# Mutating a minibinder against a Bacteroidota phosphatase

A tyrosine on a strand sits at the centre of this site, with hydrophobic helix residues on one side and a histidine and two arginines on the other. The target is 3-deoxy-D-manno-octulosonate 8-phosphate phosphatase from Bacteroidota. All structures and effects described here came from prediction, and real binding may differ.

Target sequence: MGTIKKILSTIDTFVFDIDGVLTDGTVLVTEKGDHLRSFDVKDGYAIFHALRKGYRIIVISGGDSYGVRHRLNYLGVRHIYLGVEDKLKALREILKKLSADPQKTSYMGDDMPDLGVMSFVALPSAPCDAIEEILSVCKFKSSKPGGKGAARELIEKVMKVQGRWVNGGKVNW

Starting minibinder: RSNFEVALEASILADKALELGVGLFSWVEDNKLYIVKNGGDEKDAKVFDLDVVIDESLIERFRQ

Predicted complex (target, then binder):
Amino acid sequence: MGTIKKILSTIDTFVFDIDGVLTDGTVLVTEKGDHLRSFDVKDGYAIFHALRKGYRIIVISGGDSYGVRHRLNYLGVRHIYLGVEDKLKALREILKKLSADPQKTSYMGDDMPDLGVMSFVALPSAPCDAIEEILSVCKFKSSKPGGKGAARELIEKVMKVQGRWVNGGKVNW
Amino acid sequence: RSNFEVALEASILADKALELGVGLFSWVEDNKLYIVKNGGDEKDAKVFDLDVVIDESLIERFRQ
Repeated sequence: MGTIKKILSTIDTFVFDIDGVLTDGTVLVTEKGDHLRSFDVKDGYAIFHALRKGYRIIVISGGDSYGVRHRLNYLGVRHIYLGVEDKLKALREILKKLSADPQKTSYMGDDMPDLGVMSFVALPSAPCDAIEEILSVCKFKSSKPGGKGAARELIEKVMKVQGRWVNGGKVNW
Repeated sequence: RSNFEVALEASILADKALELGVGLFSWVEDNKLYIVKNGGDEKDAKVFDLDVVIDESLIERFRQ
């Protein structure tokens, strides 16, 4: 208990997968061939709020989606890496270039491509509907499914532990 | 440089740009680097070949 609270108090960087984490892992395909994804509004607020409070947000995905880039850009996310084959190698390079500390970093993932990253970061995390292999190694397990508030729950928990969630009783958006 | 390395350099530049009051968003697609002001339409992005020099002087191309 004290160990997890201590880790939460140190986090300054949040890393998220997209499908199955910021989305529910489904794609709506239109007759025109558009591939649409659904994002949670409460996740969106949490990401925006964390960015405004000086936290780093990084998104790494093996997939590629134009709608995802647009959504994340709207929220202010600048570190978006799509088409990534080796998430651990990519994250190592990103954190090194940013002078960011893996021991102050959370990573939320849901499936086998995320497994290698889980031992690299201080706060391996998952939505409640992640695969068993991921859940078994996570230090933070959201009560929410991917795309349904899991990212928000992690961000809010970290920021509350650090006393940075509430801005003098007001919340900017 | 690889597509990933260019994307990483551009995202670091976007952090620097934000410190200077210029919101930028970037991505790599089809071996080209795209950069747009935050809130801008993606179709209006400036497009660069991957050999572009990514440094603070590039930020000035987006100031108004």

The 64-residue binder laid its first helix across target H79, Y81, I94 and K97, while its first strand faced target R69 and N73. Below, all mutations and positions up to 42 belong to the binder, and all higher-numbered residues to the target. The starting design was the first running best.

## Design 1: L8Q and E29I

Helix residue L8 rested against target Y81, I94 and K97, and strand residue E29 formed a salt bridge with R69. Where L8Q and E29I were made, predicted affinity fell steeply. No reliable binding mode emerged. A polar amide in a hydrophobic patch, the loss of a charge pair, or both could have been responsible.

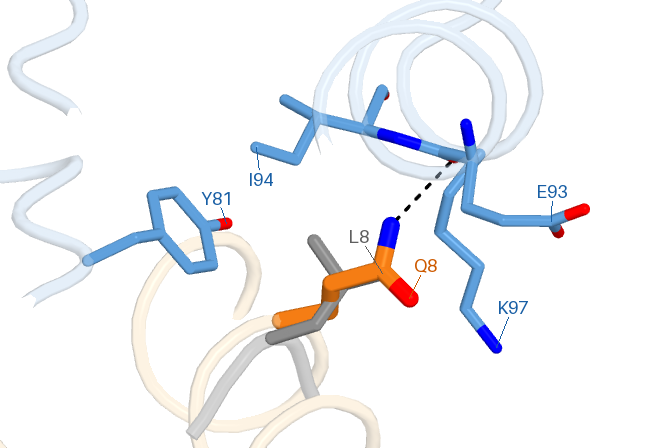
L8Q beside target Y81, E93, I94 and K97, with the old side chain gray, the new one orange and target residues blue. Each close-up shows one of several predicted models, with close polar atoms joined by dashes; the text goes by what most predictions agree on, which may be fewer bonds.

## Design 2: F4E and D15E

On the helix, F4 lay against target Y81, A90, E93 and I94, while D15 paired with R78 and hydrogen-bonded to H79. These mutations were expected to weaken the complex greatly. The binder could not be placed with confidence. Replacing a ring with a carboxylate near E93 plausibly cost hydrophobic contact and added repulsion.

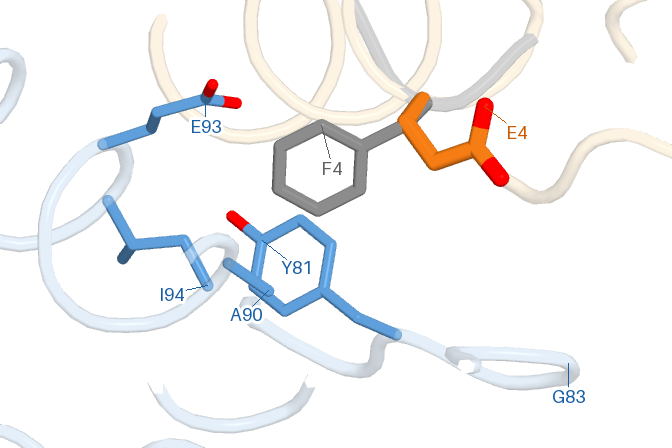
F4E, overlaid on the earlier pose, with target Y81, G83, A90, E93 and I94.

## Design 3: D15Q and F25Q

D15 engaged target R78 and H79, and the strand's F25 contacted R69, N73 and I80. Scoring placed the double glutamine design far below the running best. Its position on the target was uncertain. It had given up both a charge and an aromatic surface, and either might have mattered.

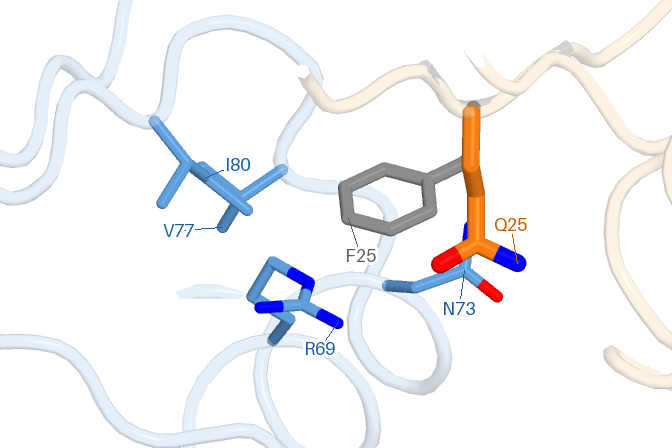
F25Q, overlaid on the earlier pose, with target R69, N73, V77 and I80.

## Design 4: L24R and F25L

L24 only grazed target R78, whereas its strand neighbour F25 sat against R69, N73 and I80. With L24R and F25L applied, binding was presumably much reduced. No dependable complex was modelled. The new arginine may have repelled R78, and leucine lacks the flat face of phenylalanine.

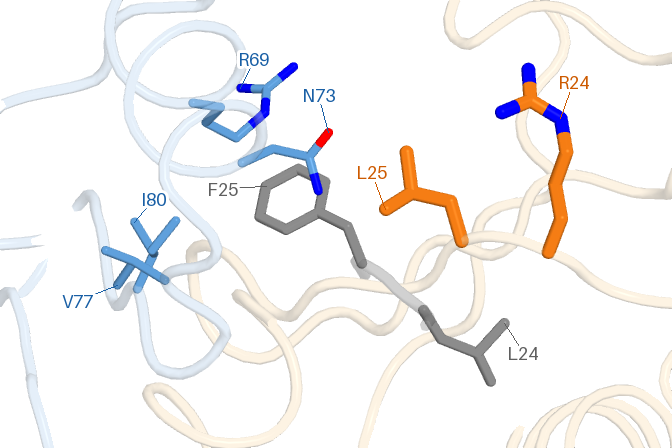
F25L and L24R, overlaid on the earlier pose, with target R69, N73, V77 and I80.

## Design 5: D15W and W27D

D15 made polar contacts with target R78 and H79, and W27 on the strand leaned on R69. This pair, compared with the running best, was predicted to reduce affinity sharply. The pose was unresolved. Although aspartate can pair with arginine, it apparently could not compensate for losing the indole at 27 and gaining bulk at 15.

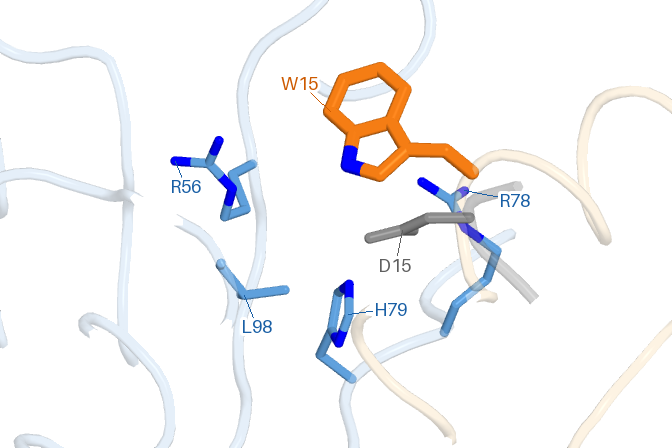
D15W, overlaid on the earlier pose, with target R56, R78, H79 and L98.

## Design 6: L8V and N38E

L8 contacted target Y81, I94 and K97, while loop residue N38 just brushed N73. With these two mutations, computed affinity dropped a long way. No trustworthy placement was found. Valine is hydrophobic but shorter and less suited to helices, so it may have underfilled the patch, though N38E was not tested separately.

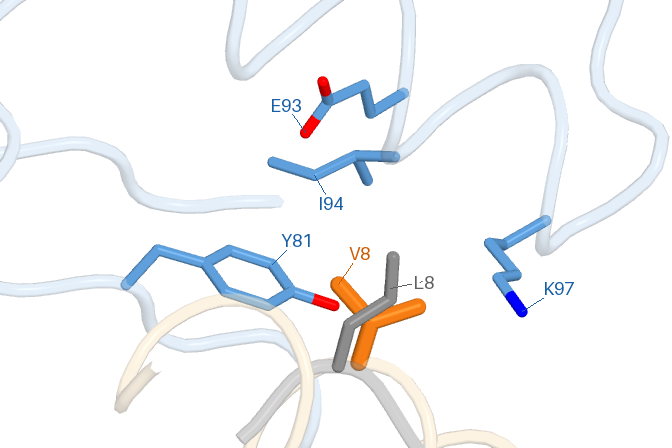
L8V with target Y81, E93, I94 and K97.

## Design 7: F4Y and N38L

F4 nestled among target Y81, A90, E93 and I94, and N38 lay at the fringe near N73. F4Y with N38L was expected to leave the complex much weaker. The model settled on no clear arrangement. Perhaps the added hydroxyl did not fit, or the loop was disturbed by leucine.

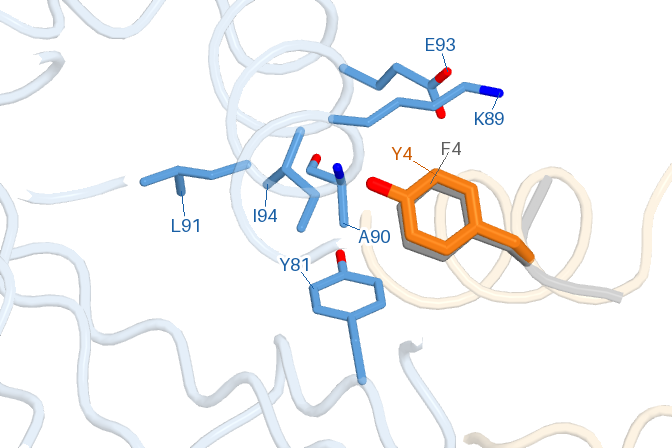
F4Y, overlaid on the earlier pose, with target Y81, K89, A90, L91, E93 and I94.

## Design 8: D15Y and G39N

D15 linked target R78 and H79, while loop residue G39 made only a glancing contact with N73. The prediction put this design below the running best. The binder adopted a different pose, in which neither new residue touched the target consistently. Losing the small acid may have helped dislodge the helix.

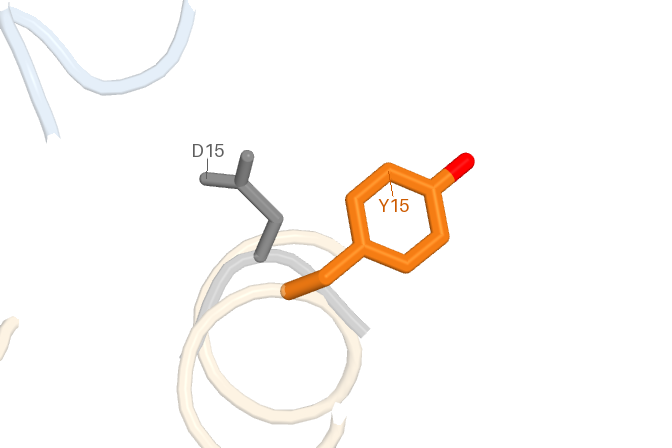
D15Y, with the old binder overlaid on the new pose and no target residue close enough to draw.

## Design 9: A14E and F25Y

Helix residue A14 sat against target R78, and F25 against R69, N73 and I80. With A14E and F25Y in place, binding was presumably greatly diminished. No credible pose remained. Glutamate beside arginine looked complementary, but there may have been too little room for it or for the tyrosine hydroxyl.

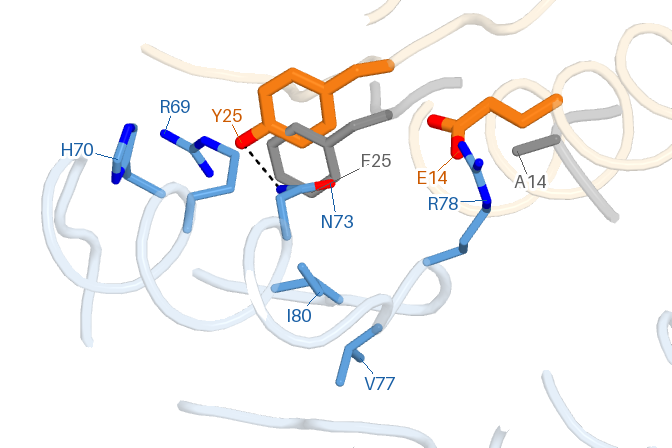
F25Y and A14E with target R69, H70, N73, V77, R78 and I80.

## Design 10: L8Y and S11L

L8 lay on target Y81, I94 and K97. One turn along, S11 touched H79 and hydrogen-bonded to Y81. Against the running best, these mutations were predicted to lower affinity severely. The binding mode was undetermined. Two larger side chains probably crowded the helix face, and leucine could not replace the serine's hydrogen bond.

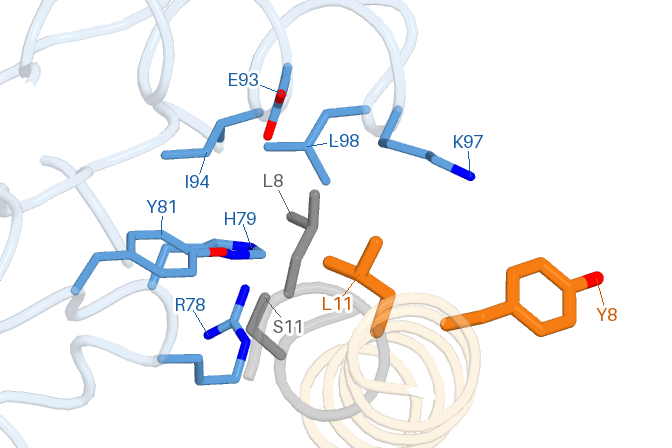
L8Y and S11L, overlaid on the earlier pose, with target R78, H79, Y81, E93, I94, K97 and L98.

## Design 11: F4T and E42K

F4 covered target Y81, A90, E93 and I94, while loop residue E42 skimmed Y66, R69 and H70. Where F4T and E42K were made, modelled affinity plunged. The binder had no well-defined position. Threonine likely left the ring's space empty, and lysine near R69 may have added repulsion.

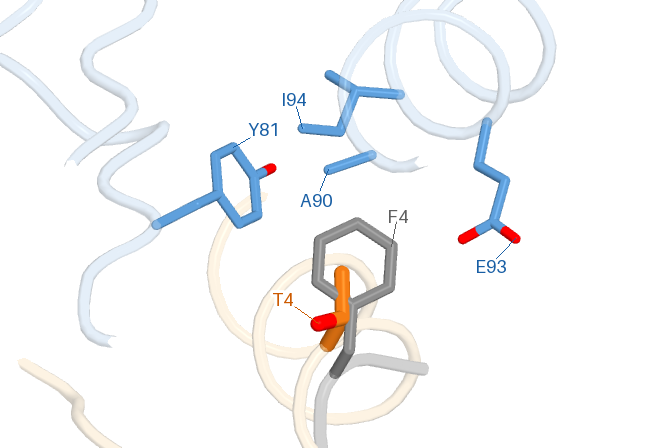
F4T with target Y81, A90, E93 and I94.

## Design 12: A7G and E9D

On the helix, A7 pressed against target Y81, and E9 had no consistent target contact. These mutations were expected to strengthen the complex greatly, and both were carried forward. D9 formed a salt bridge with K97, G7 only grazed Y81, and the E29 bridge to R69 disappeared. The shorter acid may have met the lysine better, and removing a methyl may have eased the fit over Y81. Their separate contributions remained unknown.

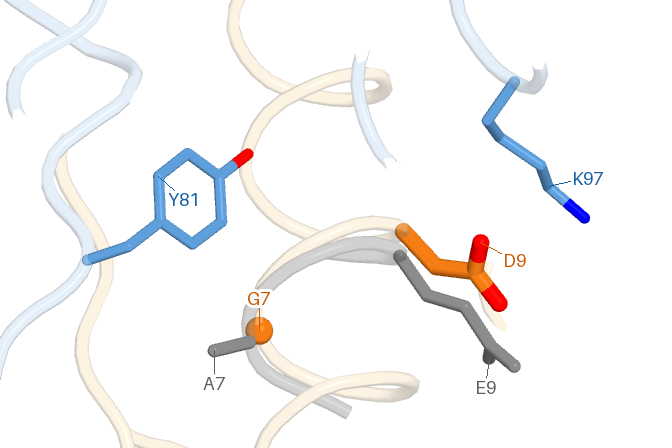
A7G and E9D with target Y81 and K97.

## Design 13: I12W and A14V

I12 rested on target K97 and L98, and A14 on R78. Scoring put I12W with A14V far beneath the new running best. No convincing pose was obtained. Both mutations added bulk at existing contacts, which may have pushed the helix away.

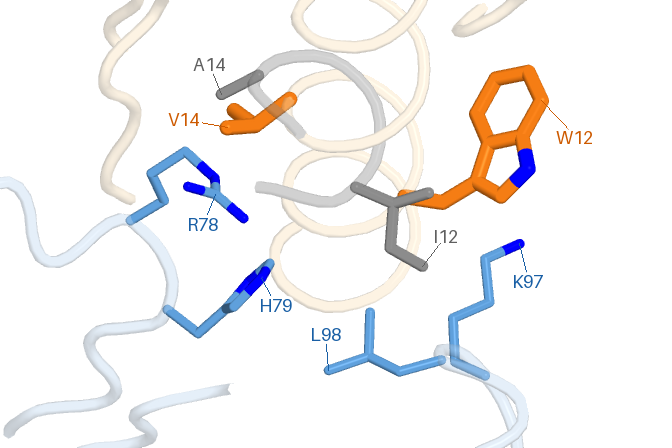
I12W and A14V with target R78, H79, K97 and L98.

## Design 14: G23N and E29K

Neither loop residue G23 nor strand residue E29 touched the target steadily in the running best. With G23N and E29K applied, binding was presumably enhanced, and both were kept. N23 hydrogen-bonded to target R78, as did the L24 backbone, and L18 came to rest against that arginine. Salt bridges from D15 to R78 and from E42 to R69 were lost. The new contacts around R78 were a plausible cause, although K29, still without a steady partner, could have acted indirectly.

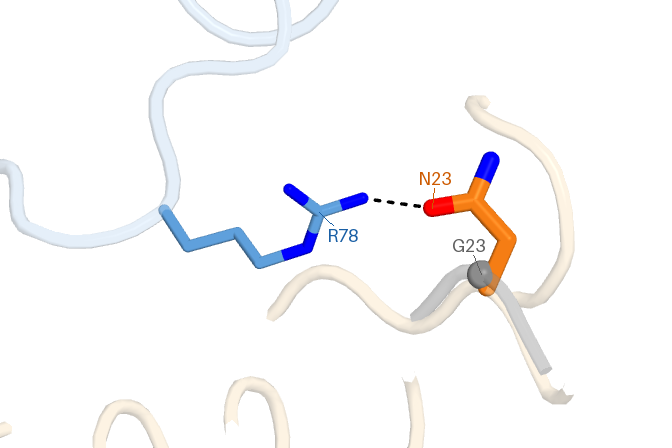
G23N with target R78.

## Design 15: D15E and F25Y

D15 now touched and hydrogen-bonded to target H79, while F25 lay against N73, G76 and R78. The pair was predicted to reduce affinity relative to the running best. E15 kept the H79 contacts. Y25 hydrogen-bonded to R78 and the N73 backbone but no longer rested on G76. The extra hydrogen bonds may not have repaid the cost of burying a hydroxyl or fitting a longer acid.

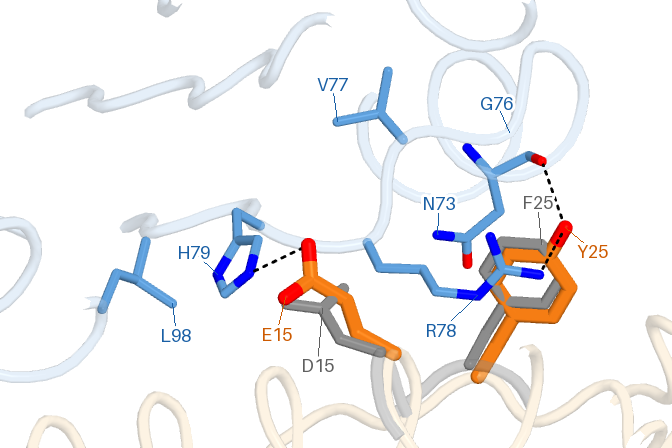
F25Y and D15E with target N73, G76, V77, R78, H79 and L98.

## Design 16: N23D and E42F

N23 hydrogen-bonded to target R78, and E42 made slight contact with Y66. Once N23D and E42F were made, predicted affinity fell heavily. F42 settled against Y66 and H70, but D23 hardly reached R78. A14 lost contact with R78, and F25 traded G76 and R78 for R69. The new aromatic contact may have drawn the binder away from R78, or aspartate may have held it less well.

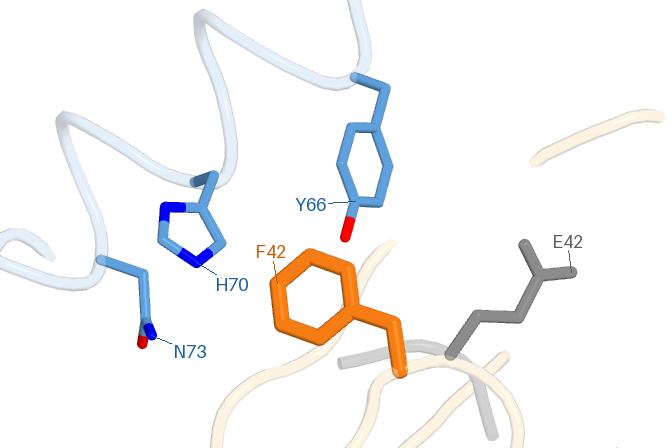
E42F with target Y66, H70 and N73.

## Design 17: L8V and E42Y

L8 still contacted target Y81, I94 and K97, while E42 grazed Y66. These mutations were expected to weaken the complex substantially. The placement was unreliable. As in design 6, valine may have been too short, though an aromatic at 42 had also accompanied the decline in design 16.

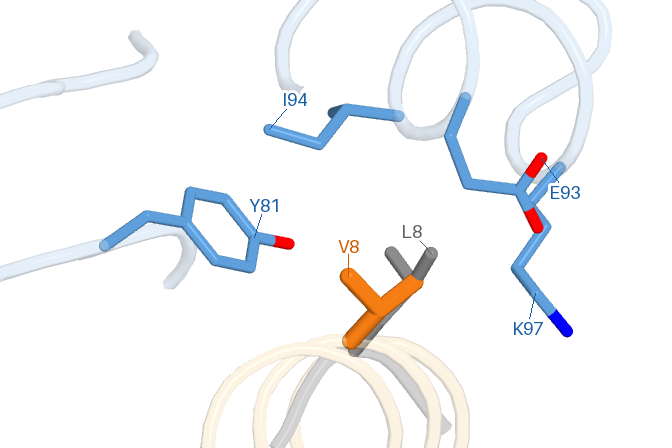
L8V with target Y81, E93, I94 and K97.

## Design 18: L8F and I12M

L8 lay against target Y81, I94 and K97, and I12 against K97 and L98. The calculation ranked this design far below the running best. No clear binding mode appeared. Both replacements were hydrophobic, suggesting that this patch depended on shape as well as chemistry.

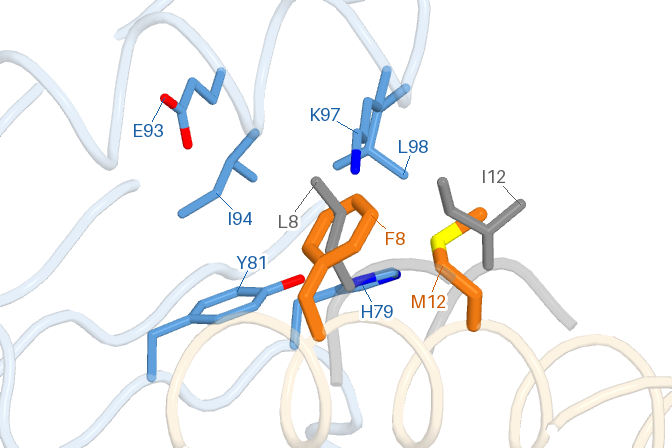
L8F and I12M with target H79, Y81, E93, I94, K97 and L98.

## What the target wants from a binder

Design 14 was the overall best, carrying A7G, E9D, G23N and E29K. Its interface was modelled confidently, and its predicted binding was far better than that of the start.

Final sequence: RSNFEVGLDASILADKALELGVNLFSWVKDNKLYIVKNGGDEKDAKVFDLDVVIDESLIERFRQ

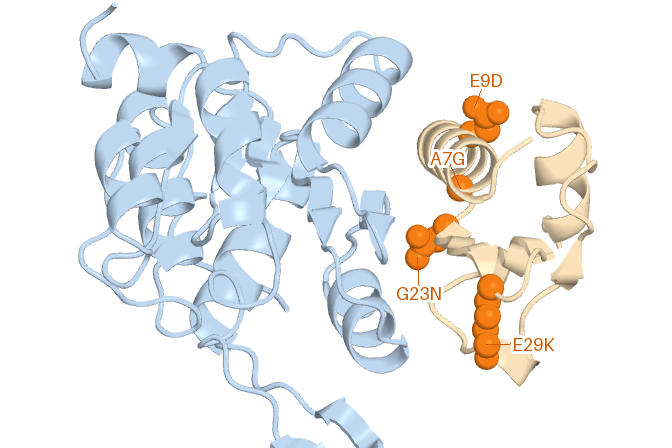
The final complex, with the target pale blue, the binder pale orange and side chains that differ from the start as orange spheres.

The predictions favored a closely fitted hydrophobic helix face, with phenylalanine at 4, leucine at 8 and isoleucine at 12 covering target Y81, A90, I94, K97 and L98. Beside these, they favored glycine at 7 together with an aspartate at 9 that paired with K97.

Around target R78 and H79, the preferred side chains were small or polar: serine at 11, alanine at 14, aspartate at 15 and asparagine at 23. L18 and the L24 backbone also held R78. On the strand, phenylalanine at 25 covered N73, G76 and R78, and tryptophan at 27 met R69.

The predictions disfavored changes of size or polarity at 4, 8 and 25, added bulk at 11 to 15, and aromatics at 42. Salt bridges to R69 appeared dispensable. Because every design changed two residues, these preferences remained inferences, best supported at 4, 8, 15 and 25, where several replacements were tried.